Side-chain choices in a minibinder against a molybdopterin synthase sulfur carrier subunit

The binder covers a patch of the molybdopterin synthase sulfur carrier subunit from Actinomycetes that consists largely of loops, with parts of a helix and of strands alongside. Arginines and a glutamate give this surface its charge, while a phenylalanine, a proline and a valine make part of it nonpolar. All structures and outcomes here are computed, and none has been checked by experiment.

Target sequence: MGATVFLPQALQADSGGVAKVDIPLGDGGTLPLSGVLDELASRHPRLNQRIRDEQGRLRRFVNVYVDSDECRALSGLDTPVTNGSEVRVMPSVAGG

Starting design, a helical minibinder of 84 residues: PVSEKERKEFVKFIQKENKEAMKLVFKFLFPKYPVKEVLNPKIFEEFLNLLANMSFEDLKDIFAVYGGIDDKEFDELFKKFKNQ

Structure prediction before any mutation:
């Protein structure tokens, strides 16, 4: 069991063509969003380079939702992600 | 700091060096146009002006997300542009 990361079509070339990636969180698991993205990056390094900059910050032209809330309205990359959560990576024209 | 004029010339340089990345960013920002309209001078000028009004960091980010040019590649393109 774990969290599911959903990818927009524009980024799927860098995930091997898949629209979603399952990220295991372990027993009773929770990870900060950064940890979920780190696991995603270990599997798809080029995808991470499109989502986060060299400093590990989310790029302005992508939004990341944890369930129904964009993470910047929560705790940013420190937002807890739990088993059964859906993490949605969405393009943003306005940078937010 | 990169002036608006220099940003505009740099964006033209990016198109010369990586037409595919430019098409991808155009498709994202101007989705109402077929991507071949990037060759239409009037539409391309609108597109250039939009990109030139972004900060340098925003340009880097949009080309990373939609153009597939990571930060290292972007910085090397800028160095190449400055050295021509």

At the start, most contacts come from the binder's fifth helix. Its D58 and D61 form salt bridges with target R60 and R59, respectively, while I62, A64, V65 and Y66 lie along target R59, F61 and P91. From other helices, binder F28 meets target P91 and V93, and binder D71 meets target E54 and R59. Each mutant is made from, and compared with, the best design so far, called the parent.

A64->S is predicted to bind worse. In the parent, this alanine rests against target R59. Serine adds only a hydroxyl, which may be awkward to bury there, but the mutant has no reliable pose to confirm that idea.

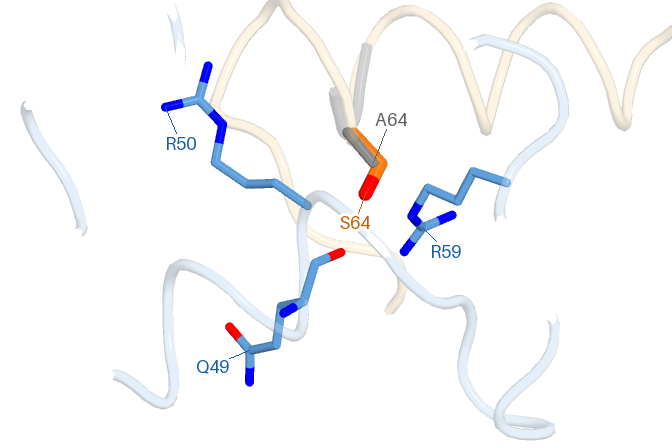
A64->S is laid onto the parent's pose, with the old side chain gray, the new one orange and target Q49, R50 and R59 blue. Dashes in these pictures mark polar contacts in a single prediction; the description keeps to bonds found in a majority of the models.

V65->E is disfavored by the calculation. The valine lies against target R59 and F61, and its backbone hydrogen-bonds to target R50. Glutamate might seem a good partner for the arginines, but it probably puts charge where nonpolar packing is needed. Its own contacts remain uncertain.

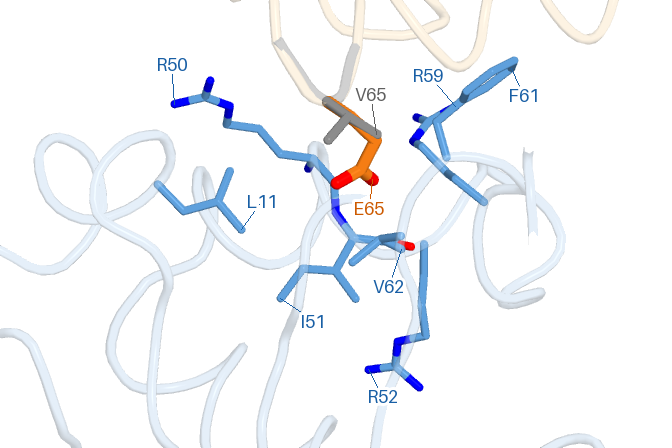
V65->E is overlaid on the parent's pose near target R50, R59 and F61.

With D61->Q/V65->I, predicted binding is reduced. Both original residues touch target R59 and F61. Glutamine gives up the charge that pairs with R59, and isoleucine needs more room than valine. Either could be responsible, and the complex is too uncertain to tell.

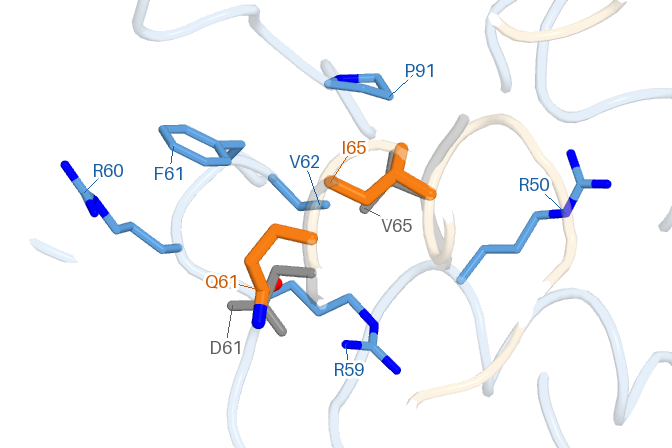
D61->Q/V65->I is shown with target R50, R59, R60 and F61.

M54->F/Y66->H is predicted to be advantageous. The methionine, in a binder loop, only grazes target F61, whereas phenylalanine packs against it. Histidine keeps the tyrosine's contact with target P91 and its hydrogen bond to the S92 backbone, but lacks the bond to the F61 backbone. Binder V65 also gains contact with P91. Packing between aromatic rings is a plausible benefit, although the two edits cannot be credited separately. Both are carried forward.

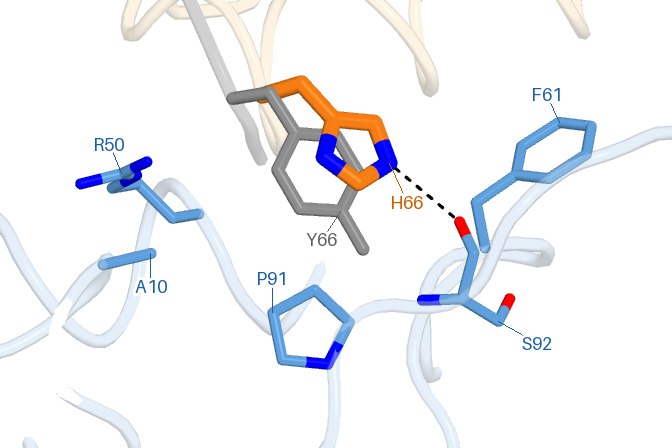
Y66->H is shown with target F61, P91 and S92.

D61->A/D71->Y is predicted to be very damaging. Both aspartates form salt bridges with target R59, and D71, in the sixth helix, also hydrogen-bonds to the backbone of target E54. No dependable pose emerges. Removing D71 could ease repulsion from E54, but leaving the arginine without these acidic partners probably costs much more.

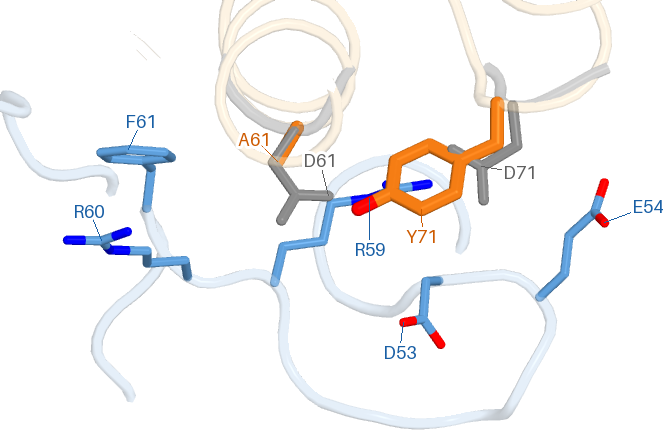
D61->A/D71->Y is laid onto the parent's pose beside target E54, R59 and F61.

The calculation strongly disfavors L29->F/D58->Y. Binder L29, in the second helix, has no consistent target contact, while D58 pairs with target R60 and lies against F61. Suspicion falls on the lost salt bridge, but two edits and an uncertain pose leave the cause open.

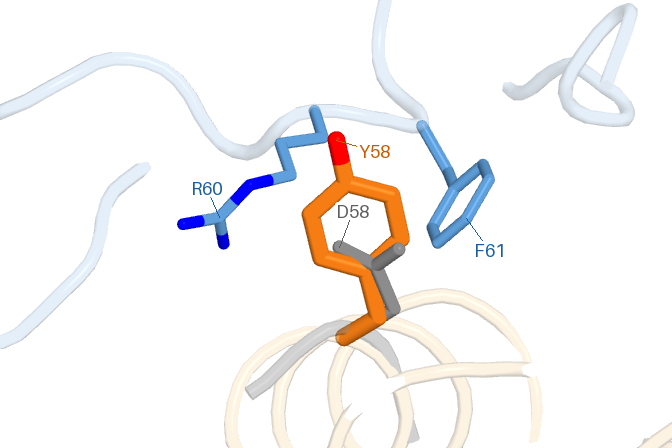
D58->Y is shown beside target R60 and F61.

D58->Q is predicted to bind far worse, and the binder can no longer be placed with confidence. This time position 58 changes alone. Glutamine can still hydrogen-bond, but it is neutral and longer than aspartate, which suggests that polarity alone is insufficient opposite target R60.

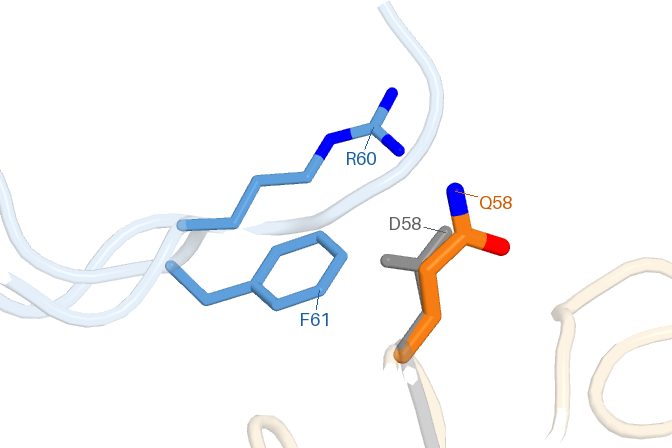
D58->Q is superimposed on the parent's pose next to target R60 and F61.

For V65->W, predicted binding is sharply reduced. The parent's valine nestles among target R59, F61, V62 and P91. Tryptophan is also hydrophobic, but its double ring probably cannot fit where the binder's backbone runs so close to the target. The mutant yields no trustworthy arrangement, so crowding remains an inference.

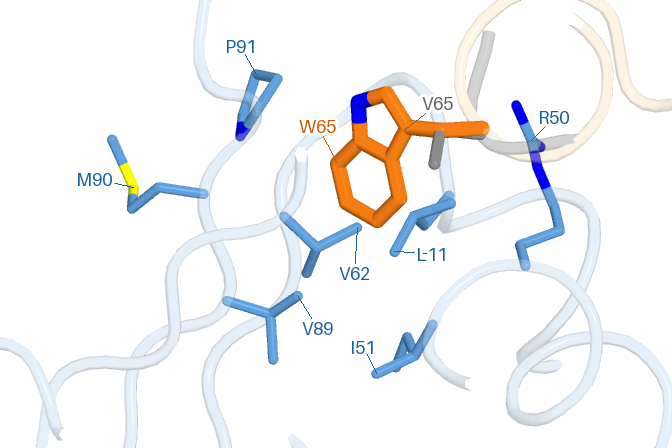
V65->W is shown among target L11, R50, V62 and P91.

F54->I/D61->N is predicted to be very harmful. Isoleucine removes the ring that meets target F61, and asparagine keeps roughly the shape of aspartate without the charge that attracts target R59. Either loss might explain why the calculation finds no convincing complex.

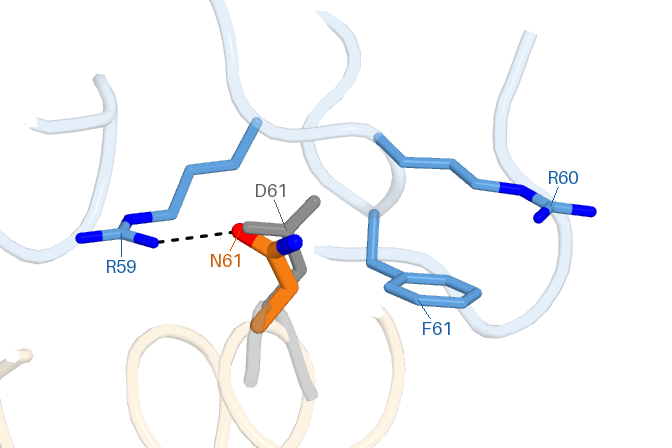
D61->N is shown with target R59, R60 and F61.

D58->I is heavily disfavored by the calculation, which leaves the binding mode unresolved. A nonpolar side chain could in principle suit neighboring target F61, but it cannot form the salt bridge with R60. Together with the glutamine result, this points to a need for negative charge at binder position 58.

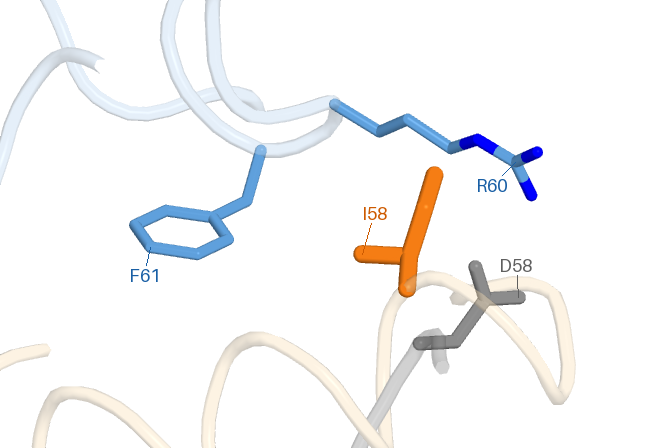
D58->I is drawn next to target R60 and F61.

With L29->Y, predicted binding is improved. Where leucine makes no lasting contact, tyrosine reaches target V93 and packs against it. The longer, aromatic side chain seems to extend the interface over this nonpolar loop residue. Y29 joins F54 and H66 in the parent.

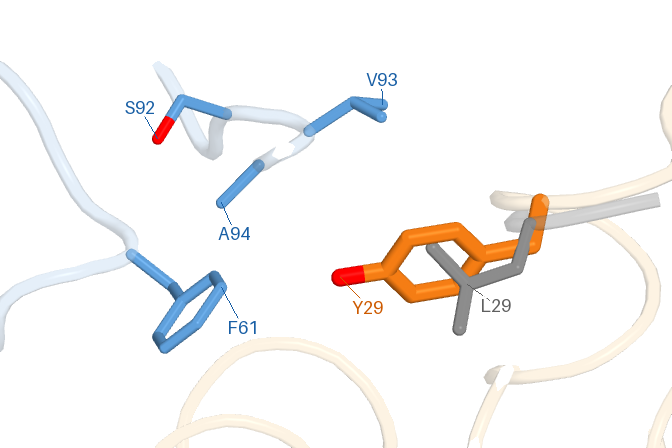
L29->Y is shown with target S92, V93 and A94.

F54->L is predicted to bind much worse. Phenylalanine sits against target F61, but leucine keeps no regular contact with the target. This single edit suggests that hydrophobicity is insufficient here, and that the binder's loop needs the reach and flat face of the ring.

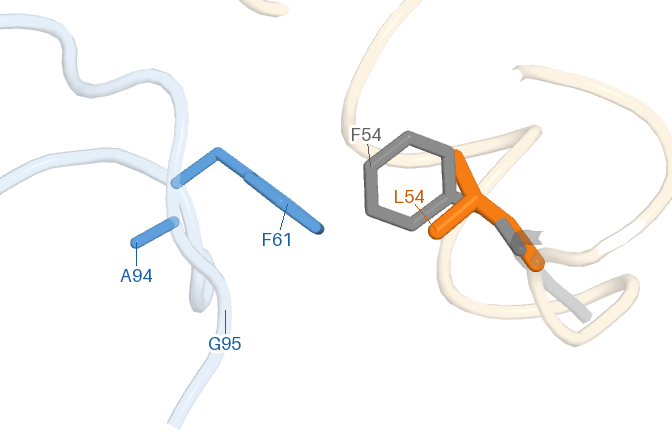
F54->L is shown with target F61, A94 and G95.

F28->L is predicted to be harmful. In the second helix, the phenylalanine spans target P91, S92 and V93, whereas leucine touches only V93. Binder D75 also comes close to the like charge of target E54. Both changes look unfavorable, though neither is established as the cause.

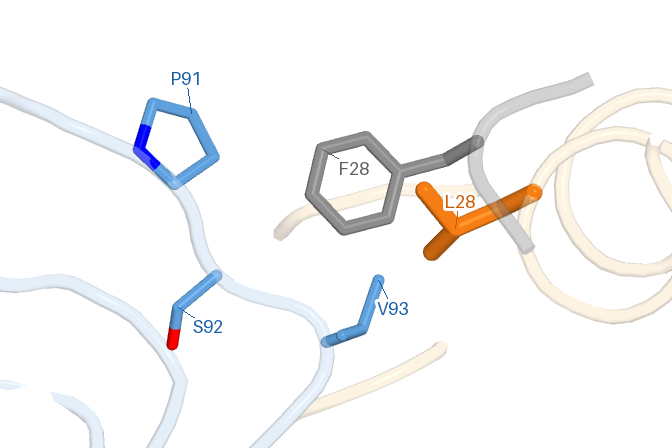
F28->L is drawn beside target P91, S92 and V93.

D58->M/I62->V greatly reduces predicted binding and gives no credible pose. Methionine cannot pair with target R60, and valine shortens a side chain that rests on target F61. The earlier single edits at position 58 suggest that losing the aspartate could suffice, so little can be concluded about valine at 62.

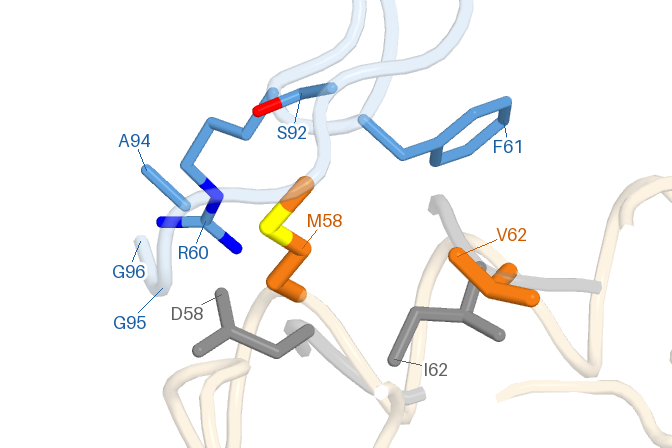
D58->M/I62->V is shown with target R60, F61 and S92.

F28->A is favored by the calculation. Alanine gives up the ring's packing on target P91, S92 and V93 and merely brushes V93. The contacts do not explain the gain, and they warn against blaming the leucine result simply on lost packing, since alanine loses even more. Outcomes at this position do not follow side-chain size. A28 is carried forward.

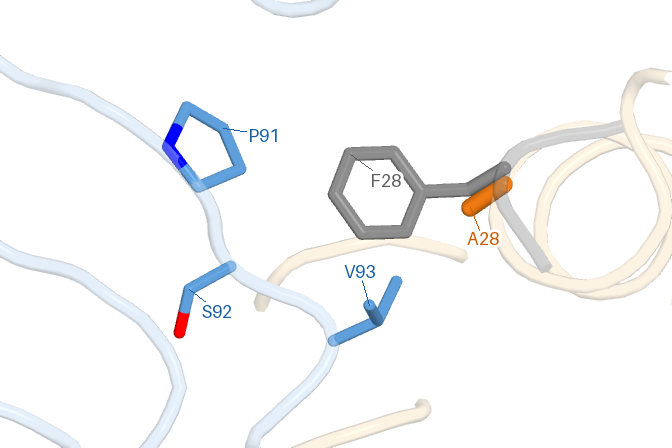
F28->A is drawn beside target P91, S92 and V93.

M22->K/H66->L is predicted to be highly damaging. Neither residue at binder position 22 makes steady contact with the target. Histidine at 66 packs against target P91 and hydrogen-bonds to R50 and the S92 backbone, while leucine only skims R50, P91 and V93. Binder D58 gains packing on target R60, evidently without compensating. The losses at 66 are the likelier cause, although an effect of K22 on the binder's fold cannot be excluded.

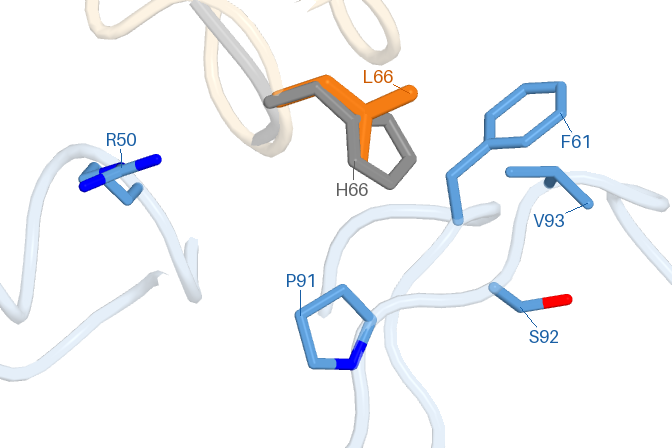
H66->L is shown with target R50, P91, S92 and V93.

After F44->Y/D70->S, predicted binding is essentially unchanged. Position 44, in the fourth helix, has no stable target contact with either ring. In a binder loop, serine retains only a trace of the aspartate's contact with target Q49, which therefore seems to matter little. Neither edit is kept.

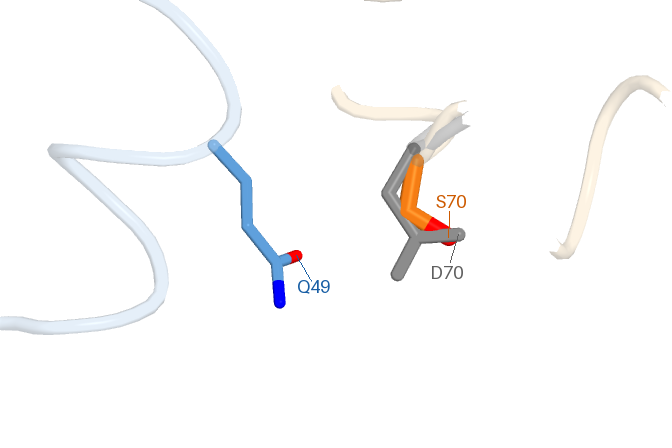
D70->S is shown next to target Q49.

A64->N is strongly disfavored by the calculation. Alanine's packing on target R59 gives way to glancing contacts with Q49, R50 and R59. Other binder residues are affected too: H66 loses its backbone hydrogen bond to target R50, D70 its contact with Q49, and D71 its hydrogen bond to the E54 backbone, although V65 gains contact with target V62. As with serine, a larger, polar group appears to disturb a close fit.

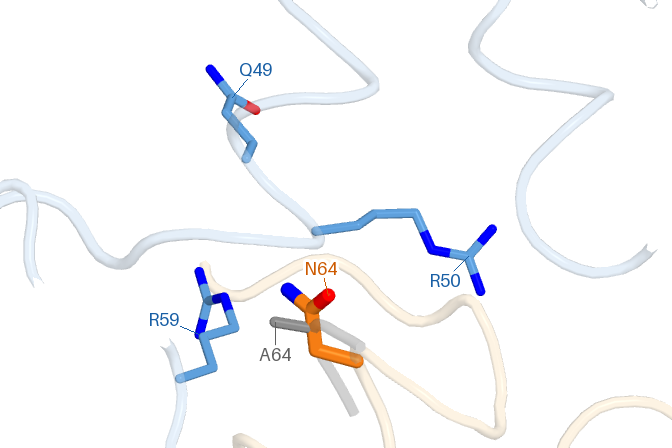
A64->N is shown with target Q49, R50 and R59.

D61->I/V65->K is predicted to bind far worse. Isoleucine removes a salt bridge to target R59, and lysine brings positive charge to the site where valine meets R59, F61 and P91. Lost attraction and added repulsion may combine, but there is no reliable structure in which to distinguish them.

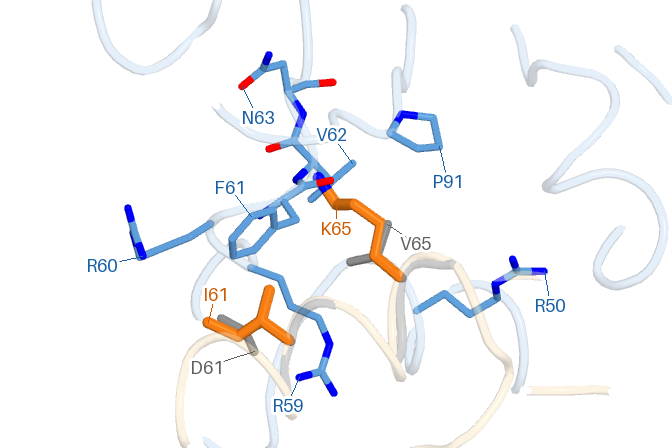
D61->I/V65->K is laid onto the parent's pose among target R50, R59, F61 and P91.

The best design overall carries F28->A/L29->Y/M54->F/Y66->H. It is predicted to bind far better than the start, and its interface is modelled with confidence.

Final sequence: PVSEKERKEFVKFIQKENKEAMKLVFKAYFPKYPVKEVLNPKIFEEFLNLLANFSFEDLKDIFAVHGGIDDKEFDELFKKFKNQ

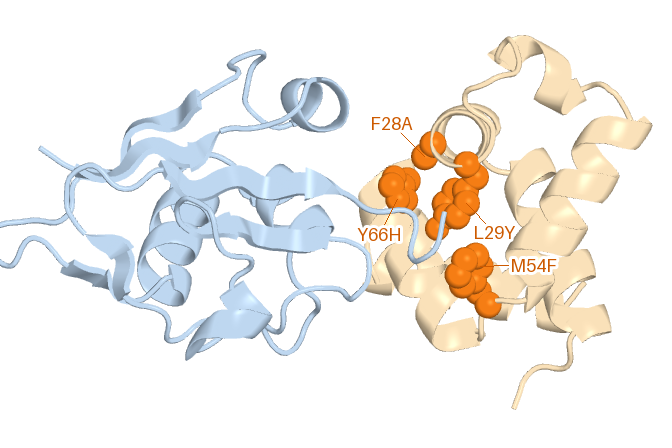
The whole final complex shows the target in pale blue, the binder in pale orange and the side chains that differ from the start as orange spheres.

Against this target, the predictions favor acidic side chains facing the arginines. Binder D58, opposite target R60, has the clearest support. D61 and D71, opposite R59, also appear worth keeping, though they change only alongside other edits. Where the fifth helix lies close to the target, compact nonpolar residues are preferred: alanine at 64 and valine at 65.

Around these, the favored binder places F54 and I62 against target F61, and H66 against P91 with a hydrogen bond to the S92 backbone. Binder Y29 packs against target V93 and, in the final model, also hydrogen-bonds to its backbone. Beside that tyrosine, alanine is preferred at 28 over phenylalanine or leucine. The predictions argue against neutralizing the acids that face the arginines, putting larger polar groups at 64, adding charge or bulk at 65, and exchanging the rings at 54 and probably 66 for aliphatic side chains.